How can a helical minibinder cover a surface on which greasy and charged groups lie side by side? On the ThiamineS protein from Bacillota, the site consists mostly of strands and loops that display phenylalanines and valines among arginines. A partner has to shield the nonpolar groups from water without leaving nearby charges or backbone groups unsatisfied.

Target sequence: MPGLRPKGEVTAMARIELRAFGPLMKIFSHRGWPFPLHVEIAPGDTPGTLLKRLEIPEEQVEVVFVNGRVEKMSHPLQDGDRVAFVPPGIPSIHRVMLGFYGKKQ

Starting binder: SRERRRIIERLKRLIRKNGKPGSENKEIIEEMLEFVLEDAGSIDEETVRFFSRLLRRNGINPKPVIEELRQLA

Co-folded model of the target and the binder:
Amino acid sequence: MPGLRPKGEVTAMARIELRAFGPLMKIFSHRGWPFPLHVEIAPGDTPGTLLKRLEIPEEQVEVVFVNGRVEKMSHPLQDGDRVAFVPPGIPSIHRVMLGFYGKKQ
Amino acid sequence: SRERRRIIERLKRLIRKNGKPGSENKEIIEEMLEFVLEDAGSIDEETVRFFSRLLRRNGINPKPVIEELRQLA
């Protein structure tokens, strides 16, 4: 049901390719989603707004990759982006540096 | 490219060879690394630091992996 749009008046919508790692892949399988999931996006969409729209709790994602780079949840998405969500507990348990907090935030 | 694919496979072998029990995390690390390298023309230092910490946390000596990754940056 998500992504329904009028045909004939709007050409191609911007889309991204979404993957998830580890336990997050169970969400895809439980929902019957393909791997990867292609998701329509609008200008201003970010990994954060995408998570909300897909009803994936933000606390289930610790790190986001966009096009092979660690990016913030506020990073603007563009047509053709390759996005991946990484769950907590894989990247690090004990962080004292702000590098990942900065990207996650 | 063929060189990039060879680097990816070499990195995956390093991870498999040096990992502690907890194979689930090793496979996830390999998948993340392949995902990153298939797309990126270059890799920034923040991503390199991410993998360095990830590998170390999982009992894998990060130095040879990081040296390979930096050749792609």
């Amino acid at each position: 049901m998500p992504g329904l749009r009028p045909k004939g008046e709007v050409t191609a919508m911007a889309r991204i390719e979404l993957r998830a790692f580890g336990p997050l892949m169970k969400i895809f399988s439980h929902r019957g989603w393909p791997f990867p999931l292609h998701v329509e996006i609008a200008p201003g969409d970010t990994p954060g707004t995408l998570l909300k729209r897909l009803e994936i709790p933000e606390e289930q994602v610790e790190v986001v990759f966009v096009n092979g780079r660690v990016e913030k949840m506020s990073h603007p998405l563009q047509d053709g982006d390759r996005v991946a969500f990484v769950p907590p507990g894989i990247p690090s348990i004990h962080r004292v540096m702000l590098g990942f907090y900065g990207k996650k935030q | 490219s063929r060189e990039r694919r060879r680097i990816i496979e070499r990195l995956k072998r390093l991870i498999r060879k040096n990992g502690k029990p907890g194979s689930e995390n090793k496979e996830i690390i390999e998948e993340m690394l392949e995902f990153v390298l298939e797309d990126a023309g270059s890799i920034d230092e923040e991503t390199v630091r991410f993998f360095s910490r990830l590998l170390r946390r999982n009992g894998i000596n990060p130095k040879p992996v990081i040296e390979e990754l930096r050749q792609l940056a």

All structures here are computed, and every verdict on binding reflects a model's assessment of a predicted interface rather than a measurement. Each step makes replacements in the current lead, the best binder so far.

## Step 1: Position 53

Q: What does Arg53→Val do in the binder's helix 3?

A: It is predicted to be neutral, so the starting design remains the current lead. Neither side chain keeps a steady contact with the target, which may be why losing the charge matters little.

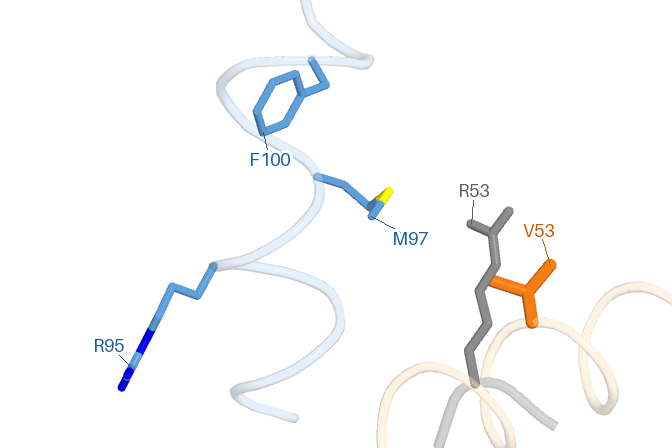
Arg53→Val, with the old side chain gray, the new one orange, and target Arg95, Met97 and Phe100 blue. In every panel, a dashed line is a polar contact in that particular model; some don't hold up in repeat predictions, and the text doesn't count them.

## Step 2: Positions 35, 36, 39 and 50

Q: How do Phe35→Leu, Val36→Ile and Asp39→Leu in helix 2 fare with Phe50→Met in helix 3?

A: They underperform badly in silico, giving no reliable binding pose. In the current lead, Phe35 lies against target Arg19, Phe21, Arg82 and Ala84, Phe50 covers target Val63, Phe65 and Val70, and Asp39 pairs with target Arg82. Removing both rings and the charge plausibly undermines this arrangement, though no single replacement can be blamed.

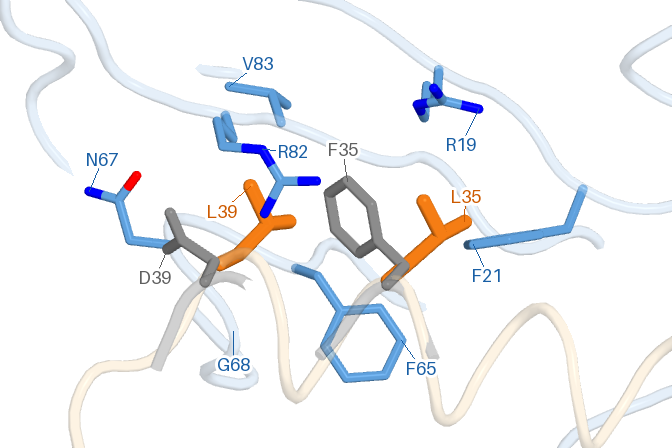
Phe35→Leu and Asp39→Leu laid onto the earlier pose, near target Arg19, Phe21, Asn67 and Arg82.

## Step 3: Position 57

Q: What follows from Arg57→Leu in helix 3?

A: The replacement is predicted to be deleterious and is dropped. Arginine rests on target Ile93, whereas leucine meets target Ser92. A long, polar-tipped side chain may suit this loop better, and a new salt bridge from binder Asp44 to target Arg69 does not compensate.

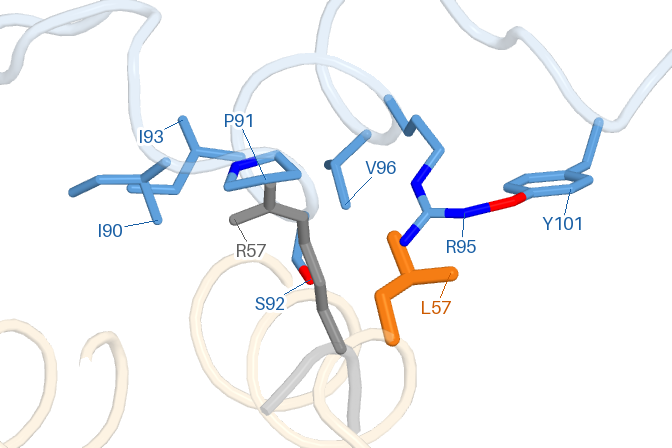
Arg57→Leu beside target Ile90, Pro91, Ser92 and Ile93.

## Step 4: Position 48

Q: Does Val48→Ile in helix 3 make a difference?

A: It outperforms in silico and becomes the current lead. Neither residue holds a contact with the target, so the interface does not explain the gain. The extra carbon may improve the binder's own packing.

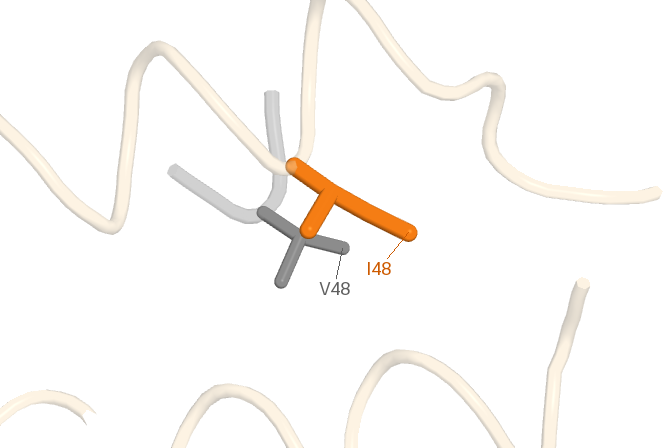
Val48→Ile, with no target residue close enough to be drawn.

## Step 5: Position 36

Q: What about the same exchange in helix 2, Val36→Ile?

A: This one underperforms in silico, and valine stays. Val36 sits against target Phe65 and Gly68, while isoleucine keeps only Phe65. Elsewhere, binder Asp44 gains a salt bridge to target Arg69, and binder Arg57 leaves target Ser92, its partner in the current lead. The target backbone at Gly68 may leave little room for a larger side chain.

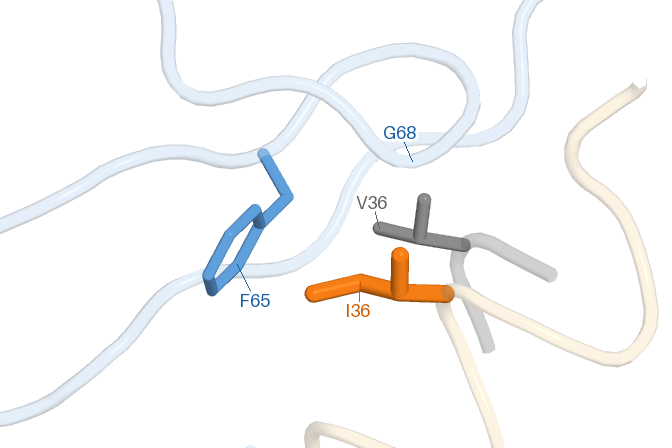
Val36→Ile next to target Phe65 and Gly68.

## Step 6: Positions 20, 24, 25 and 38

Q: What happens with Lys20→Arg in a loop plus Glu24→Asn, Asn25→Ser and Glu38→Leu in helix 2?

A: The set is predicted to be strongly deleterious. Leu38 cannot form glutamate's salt bridges to target Arg19 and Arg82, and Ser25 loses asparagine's contact with target Ile90. These are the likelier causes, since binder positions 20 and 24 have little or no contact to lose.

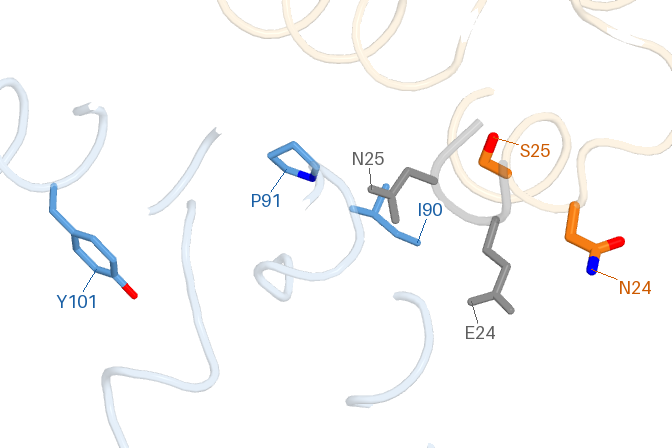
Asn25→Ser and Glu24→Asn with target Ile90, Pro91 and Tyr101.

## Step 7: Positions 24, 31, 35 and 47

Q: How does the binder respond to Glu24→Arg, Glu31→Pro, Phe35→Pro and Thr47→Val?

A: It underperforms severely in silico and cannot be placed on the target with confidence. Proline lacks the amide hydrogen that a helix needs, so it probably distorts helix 2 where Glu31 and Phe35 meet target Phe21. In helix 3, valine also lacks the hydroxyl of Thr47, a residue that hydrogen-bonds to the backbone of target Val70.

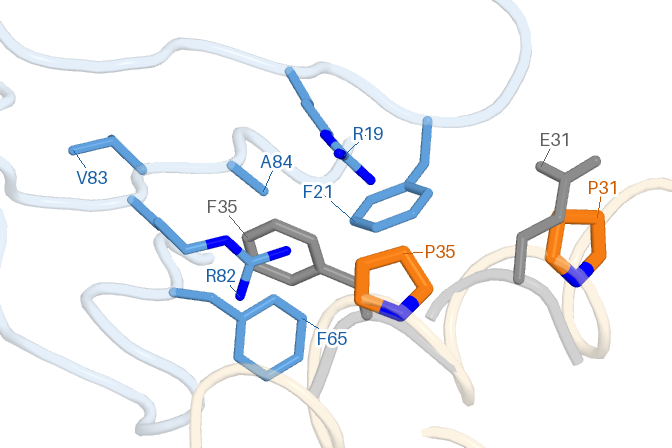
Phe35→Pro and Glu31→Pro laid onto the earlier pose, near target Arg19, Phe21 and Arg82.

## Step 8: Positions 35, 39, 50 and 57

Q: What is the joint effect of Phe35→Gln, Asp39→Ser, Phe50→Tyr and Arg57→Glu?

A: The predicted effect is highly deleterious, and no dependable pose emerges. Glutamine removes an aromatic face, serine removes the charge paired with target Arg82, and tyrosine brings a hydroxyl toward nonpolar target Val63, Phe65 and Val70. Any of these, or the charge reversal at binder position 57, could contribute.

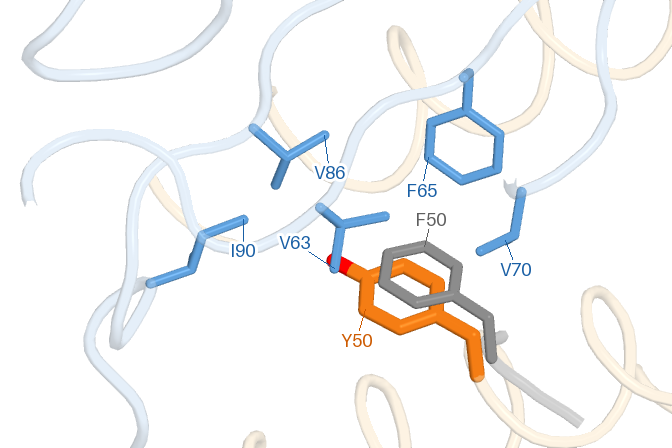
Phe50→Tyr among target Val63, Phe65, Val70 and Val86.

## Step 9: Positions 32, 35, 38 and 51

Q: Where do Met32→Leu, Phe35→Tyr, Glu38→Asp and Phe51→Leu leave the design?

A: It underperforms the current lead by a wide margin in silico. Leu32 and Tyr35 keep their predecessors' partners, and tyrosine adds a hydrogen bond to the backbone of target Arg82. However, Asp38 only grazes that arginine and makes no salt bridge, while Leu51 loses target Phe65. Shorter reach at these two positions is a reasonable explanation.

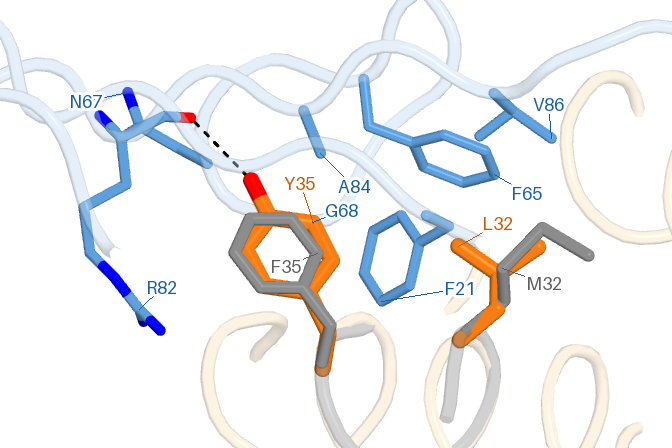
Phe35→Tyr and Met32→Leu with target Phe21, Phe65, Arg82 and Val86.

## Step 10: Positions 39 and 47

Q: What comes of pairing Asp39→His with Thr47→Leu?

A: The pair is predicted to be very deleterious, leaving the binding pose uncertain. Asp39 forms a salt bridge with target Arg82 and a hydrogen bond to the backbone of target Gly68, while Thr47 bonds to the backbone of target Val70. Histidine is bulkier and lacks the negative charge, and leucine has no hydroxyl, so this polar network probably suffers.

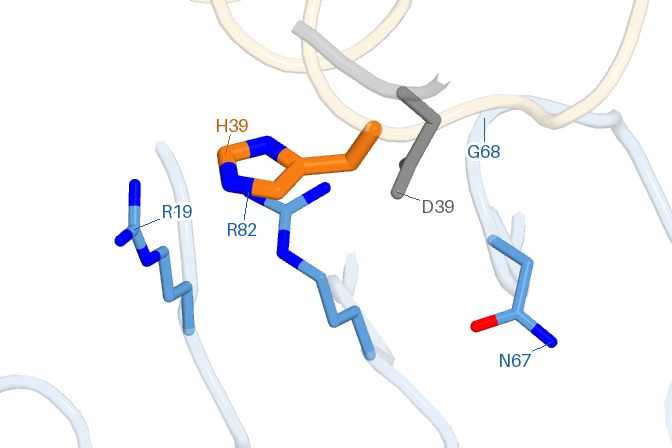
Asp39→His laid onto the earlier pose, near target Asn67, Gly68 and Arg82.

## Step 11: Positions 31 and 35

Q: How do Glu31→Val and Phe35→Val in helix 2 compare with the current lead?

A: They underperform it in silico. Both valines touch target Phe21, and Val35 retains target Arg19, but it no longer reaches target Phe65, Arg82 or Ala84. Binder Glu38 loses its salt bridge to target Arg82, and binder Thr47 its hydrogen bond. New contacts elsewhere suggest that the interface shifts without making up for the missing ring.

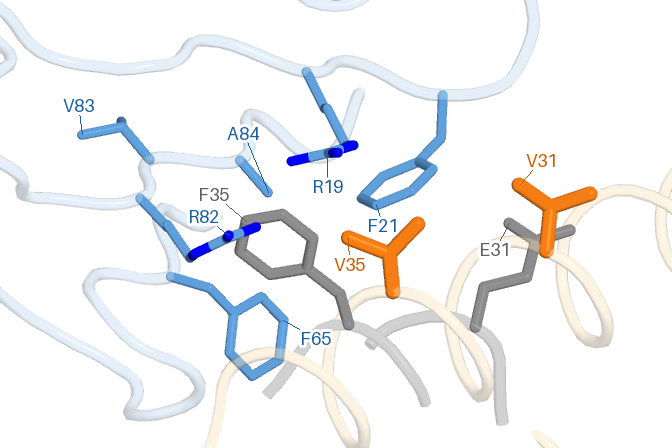
Phe35→Val and Glu31→Val facing target Arg19, Phe21, Phe65 and Ala84.

## Step 12: Positions 39 and 50

Q: What results from Asp39→Asn together with Phe50→Trp?

A: The prediction is sharply deleterious. Asn39 trades the salt bridge with target Arg82 for a hydrogen bond, and binder Glu38 also loses its bridge to that arginine. Trp50 adds target Val86 to its partners, yet binder Met32 and Arg57 lose target Phe65 and Ser92, respectively. The larger ring may displace its neighbours, but its effect cannot be separated from that of the lost charge.

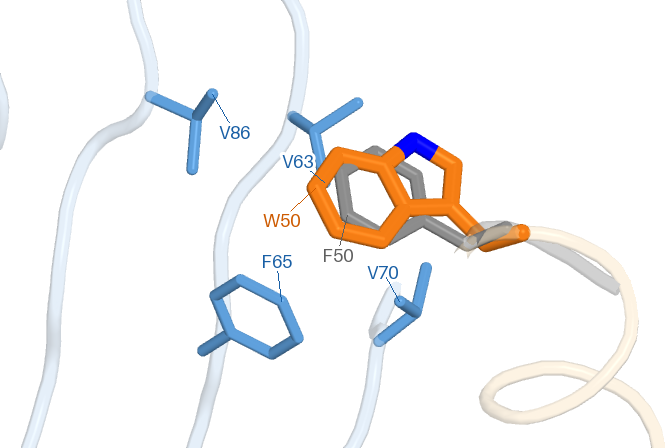
Phe50→Trp against target Val63, Phe65, Val70 and Val86.

## Step 13: Position 38

Q: What does Glu38→Tyr in helix 2 do on its own?

A: It underperforms greatly in silico. Tyrosine leans on target Arg82 but cannot reproduce glutamate's salt bridges to target Arg19 and Arg82, and binder Arg57 slips off target Ser92. Together with the leucine and aspartate variants, this suggests that the position needs both negative charge and reach.

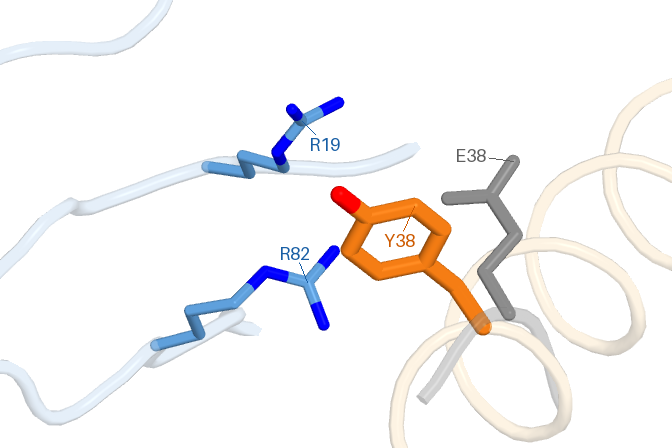
Glu38→Tyr beside target Arg19 and Arg82.

## Step 14: Positions 32, 35, 51 and 54

Q: How does the design fare with Met32→Trp, Phe35→Arg, Phe51→Tyr and Leu54→Phe?

A: These replacements are predicted to be severely deleterious, with no trustworthy pose. Met32 normally fits against target Phe21, Phe65 and Val86, Phe51 against target Phe65, and Leu54 against target Ile90. Enlarging all three may overcrowd the interface, while Arg35 would put a positive charge beside target Arg19 and Arg82.

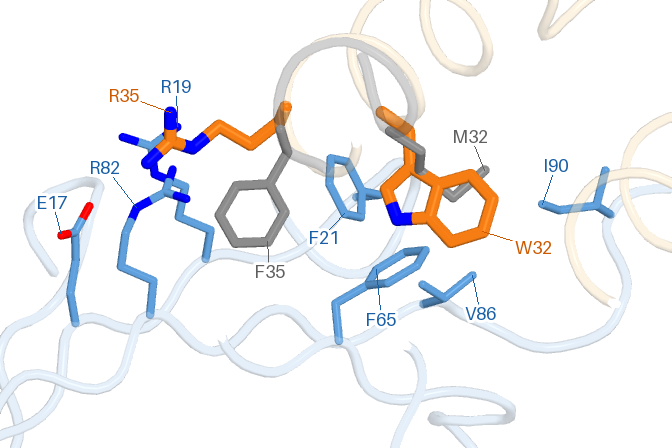
Phe35→Arg and Met32→Trp laid onto the earlier pose, near target Arg19, Phe21, Phe65 and Arg82.

## Step 15: Positions 31 and 39

Q: What is the verdict on Glu31→Tyr and Asp39→Glu in helix 2?

A: In silico, the variant underperforms heavily and finds no convincing placement. Glutamate keeps the charge of Asp39, but its extra length may spoil the fit with target Asn67, Gly68 and Arg82. A bulky Tyr31 next to target Phe21 could equally be responsible.

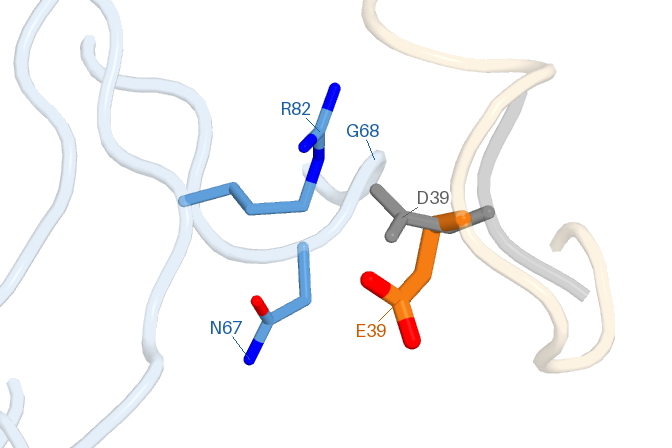
Asp39→Glu with target Asn67, Gly68 and Arg82.

## Step 16: Positions 42 and 54

Q: What do Ser42→Gly in a loop and Leu54→Ala in helix 3 do together?

A: They are predicted to be beneficial, and both join Ile48 in the current lead. Where serine only brushes target Arg69, Gly42 makes a backbone hydrogen bond to it, perhaps because glycine lets the loop turn more freely. Ala54 keeps target Ile90 and adds Pro91, suggesting a closer approach to that target loop. Neither replacement is tested alone.

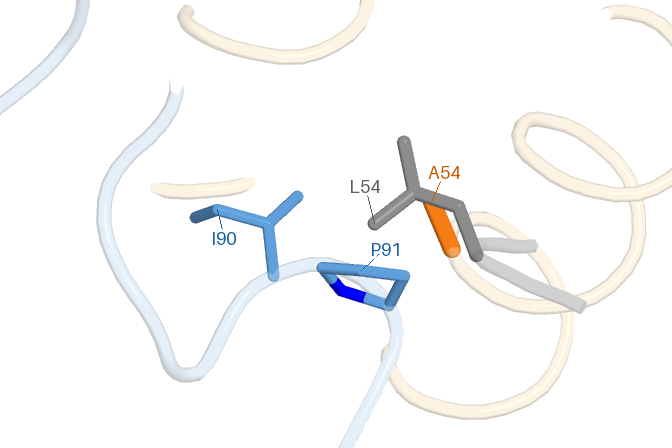
Leu54→Ala next to target Ile90 and Pro91.

## Step 17: Positions 35 and 44

Q: What follows from Phe35→Asp in helix 2 and Asp44→Ile in a loop?

A: The combination is predicted to be strongly deleterious. Asp35 gains a salt bridge to target Arg19 and still touches target Phe21, but gives up target Phe65, Arg82 and Ala84. Binder position 44 rests on target Arg69 either way, so the likelier explanation is that a charge pair cannot replace broad aromatic packing.

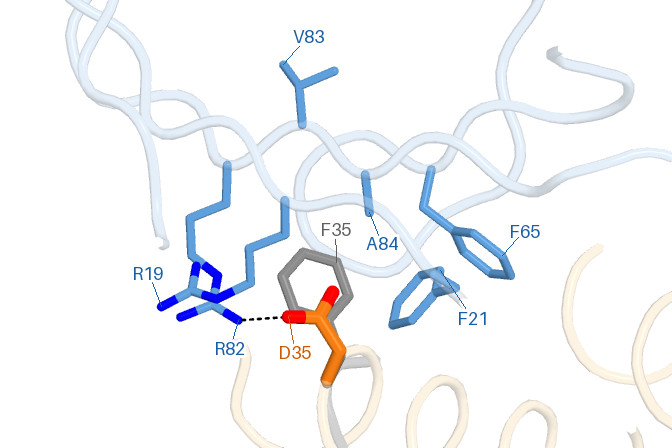
Phe35→Asp among target Arg19, Phe21, Phe65, Arg82 and Ala84.

## Step 18: Positions 36 and 53

Q: How does Val36→Ile fare when accompanied by Arg53→Met?

A: The pair underperforms in silico. Ile36 keeps both target Phe65 and Gly68 this time, while Met53 meets target Tyr101 instead of Pro91, which binder Arg53 touches in the current lead. The contacts offer no clear cause, though the result agrees with that of Val36→Ile alone.

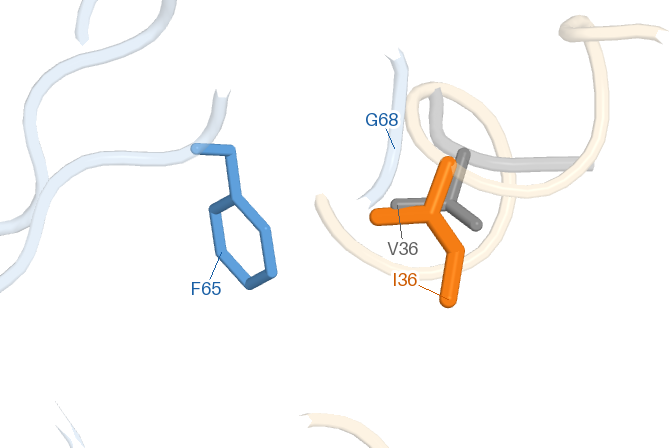
Val36→Ile beside target Phe65 and Gly68.

## Step 19: Positions 26, 35, 39 and 66

Q: What happens with Lys26→Ala, Phe35→Trp and Asp39→Asn in helix 2, plus Ile66→Val in helix 4?

A: The variant outperforms in silico, and all four replacements are carried forward. Trp35 keeps phenylalanine's packing partners and extends to target Gly68, which binder Ala40 now touches too. Asn39 holds only a hydrogen bond to target Arg82, and binder positions 26 and 66 make no lasting target contact.

The broader ring may outweigh both the lost salt bridge and the packing that binder Met32, Thr47 and Ala54 give up on target Phe65, Val70 and Ile90, respectively. Its role is not isolated, however. Asp39→Asn also appears in step 12, so it seems tolerable in this setting without being demonstrably helpful.

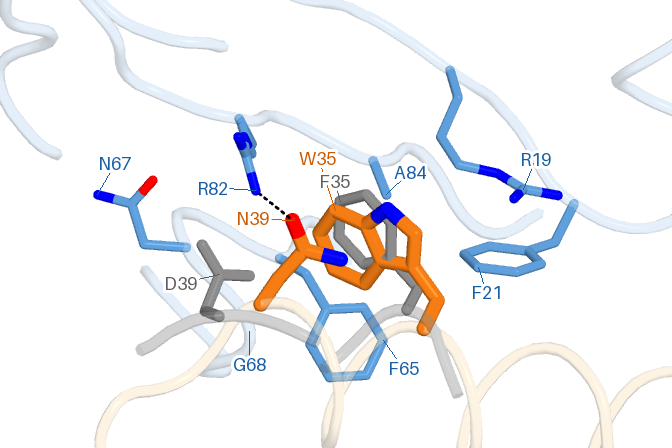
Phe35→Trp and Asp39→Asn with target Arg19, Phe21, Phe65, Gly68 and Arg82.

## What the target wants

The design from step 19 is the best overall and far outperforms the start in silico. It carries Lys26→Ala, Phe35→Trp, Asp39→Asn, Ser42→Gly, Val48→Ile, Leu54→Ala and Ile66→Val, and its interface is predicted with confidence.

Final binder: SRERRRIIERLKRLIRKNGKPGSENAEIIEEMLEWVLENAGGIDEETIRFFSRALRRNGINPKPVVEELRQLA

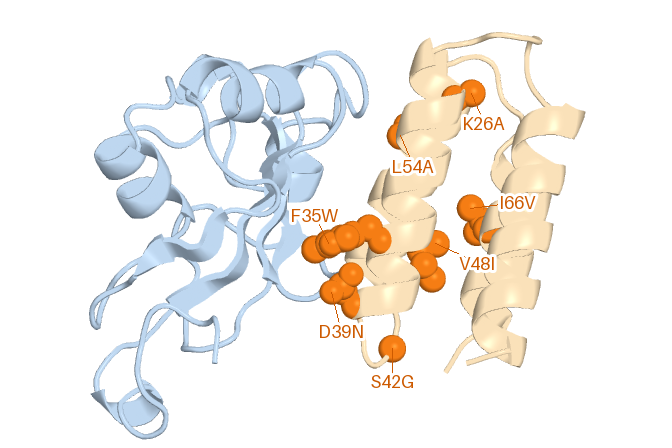
The final complex, with the target pale blue, the binder pale orange and side chains that differ from the start as orange spheres.

The predictions favor a nonpolar centre with a large aromatic residue, tryptophan or phenylalanine, at binder position 35, spanning target Phe21, Phe65 and Ala84. Binder Phe50 covers target Val63, Phe65 and Val70, and binder Ile28, Met32 and Val36 complete the packing.

Around that centre, they favor polar groups of the proper length: aspartate or asparagine at binder position 39 for target Arg82, Thr47 for the backbone of target Val70, and Arg57 beside target Ser92. Binder Glu38 is worth keeping, although its earlier salt bridges are not among the final contacts. Small residues at binder positions 42 and 54 are favored as a pair, and isoleucine is favored at 48, away from the target.

The clearest things to avoid, each tested alone, are isoleucine at binder position 36, tyrosine at 38 and leucine at 57. With less certainty, the combined replacements argue against prolines in helix 2, small or charged residues at 35, bulkier residues at 39, losing the hydroxyl at 47, and replacing Phe50 or Phe51.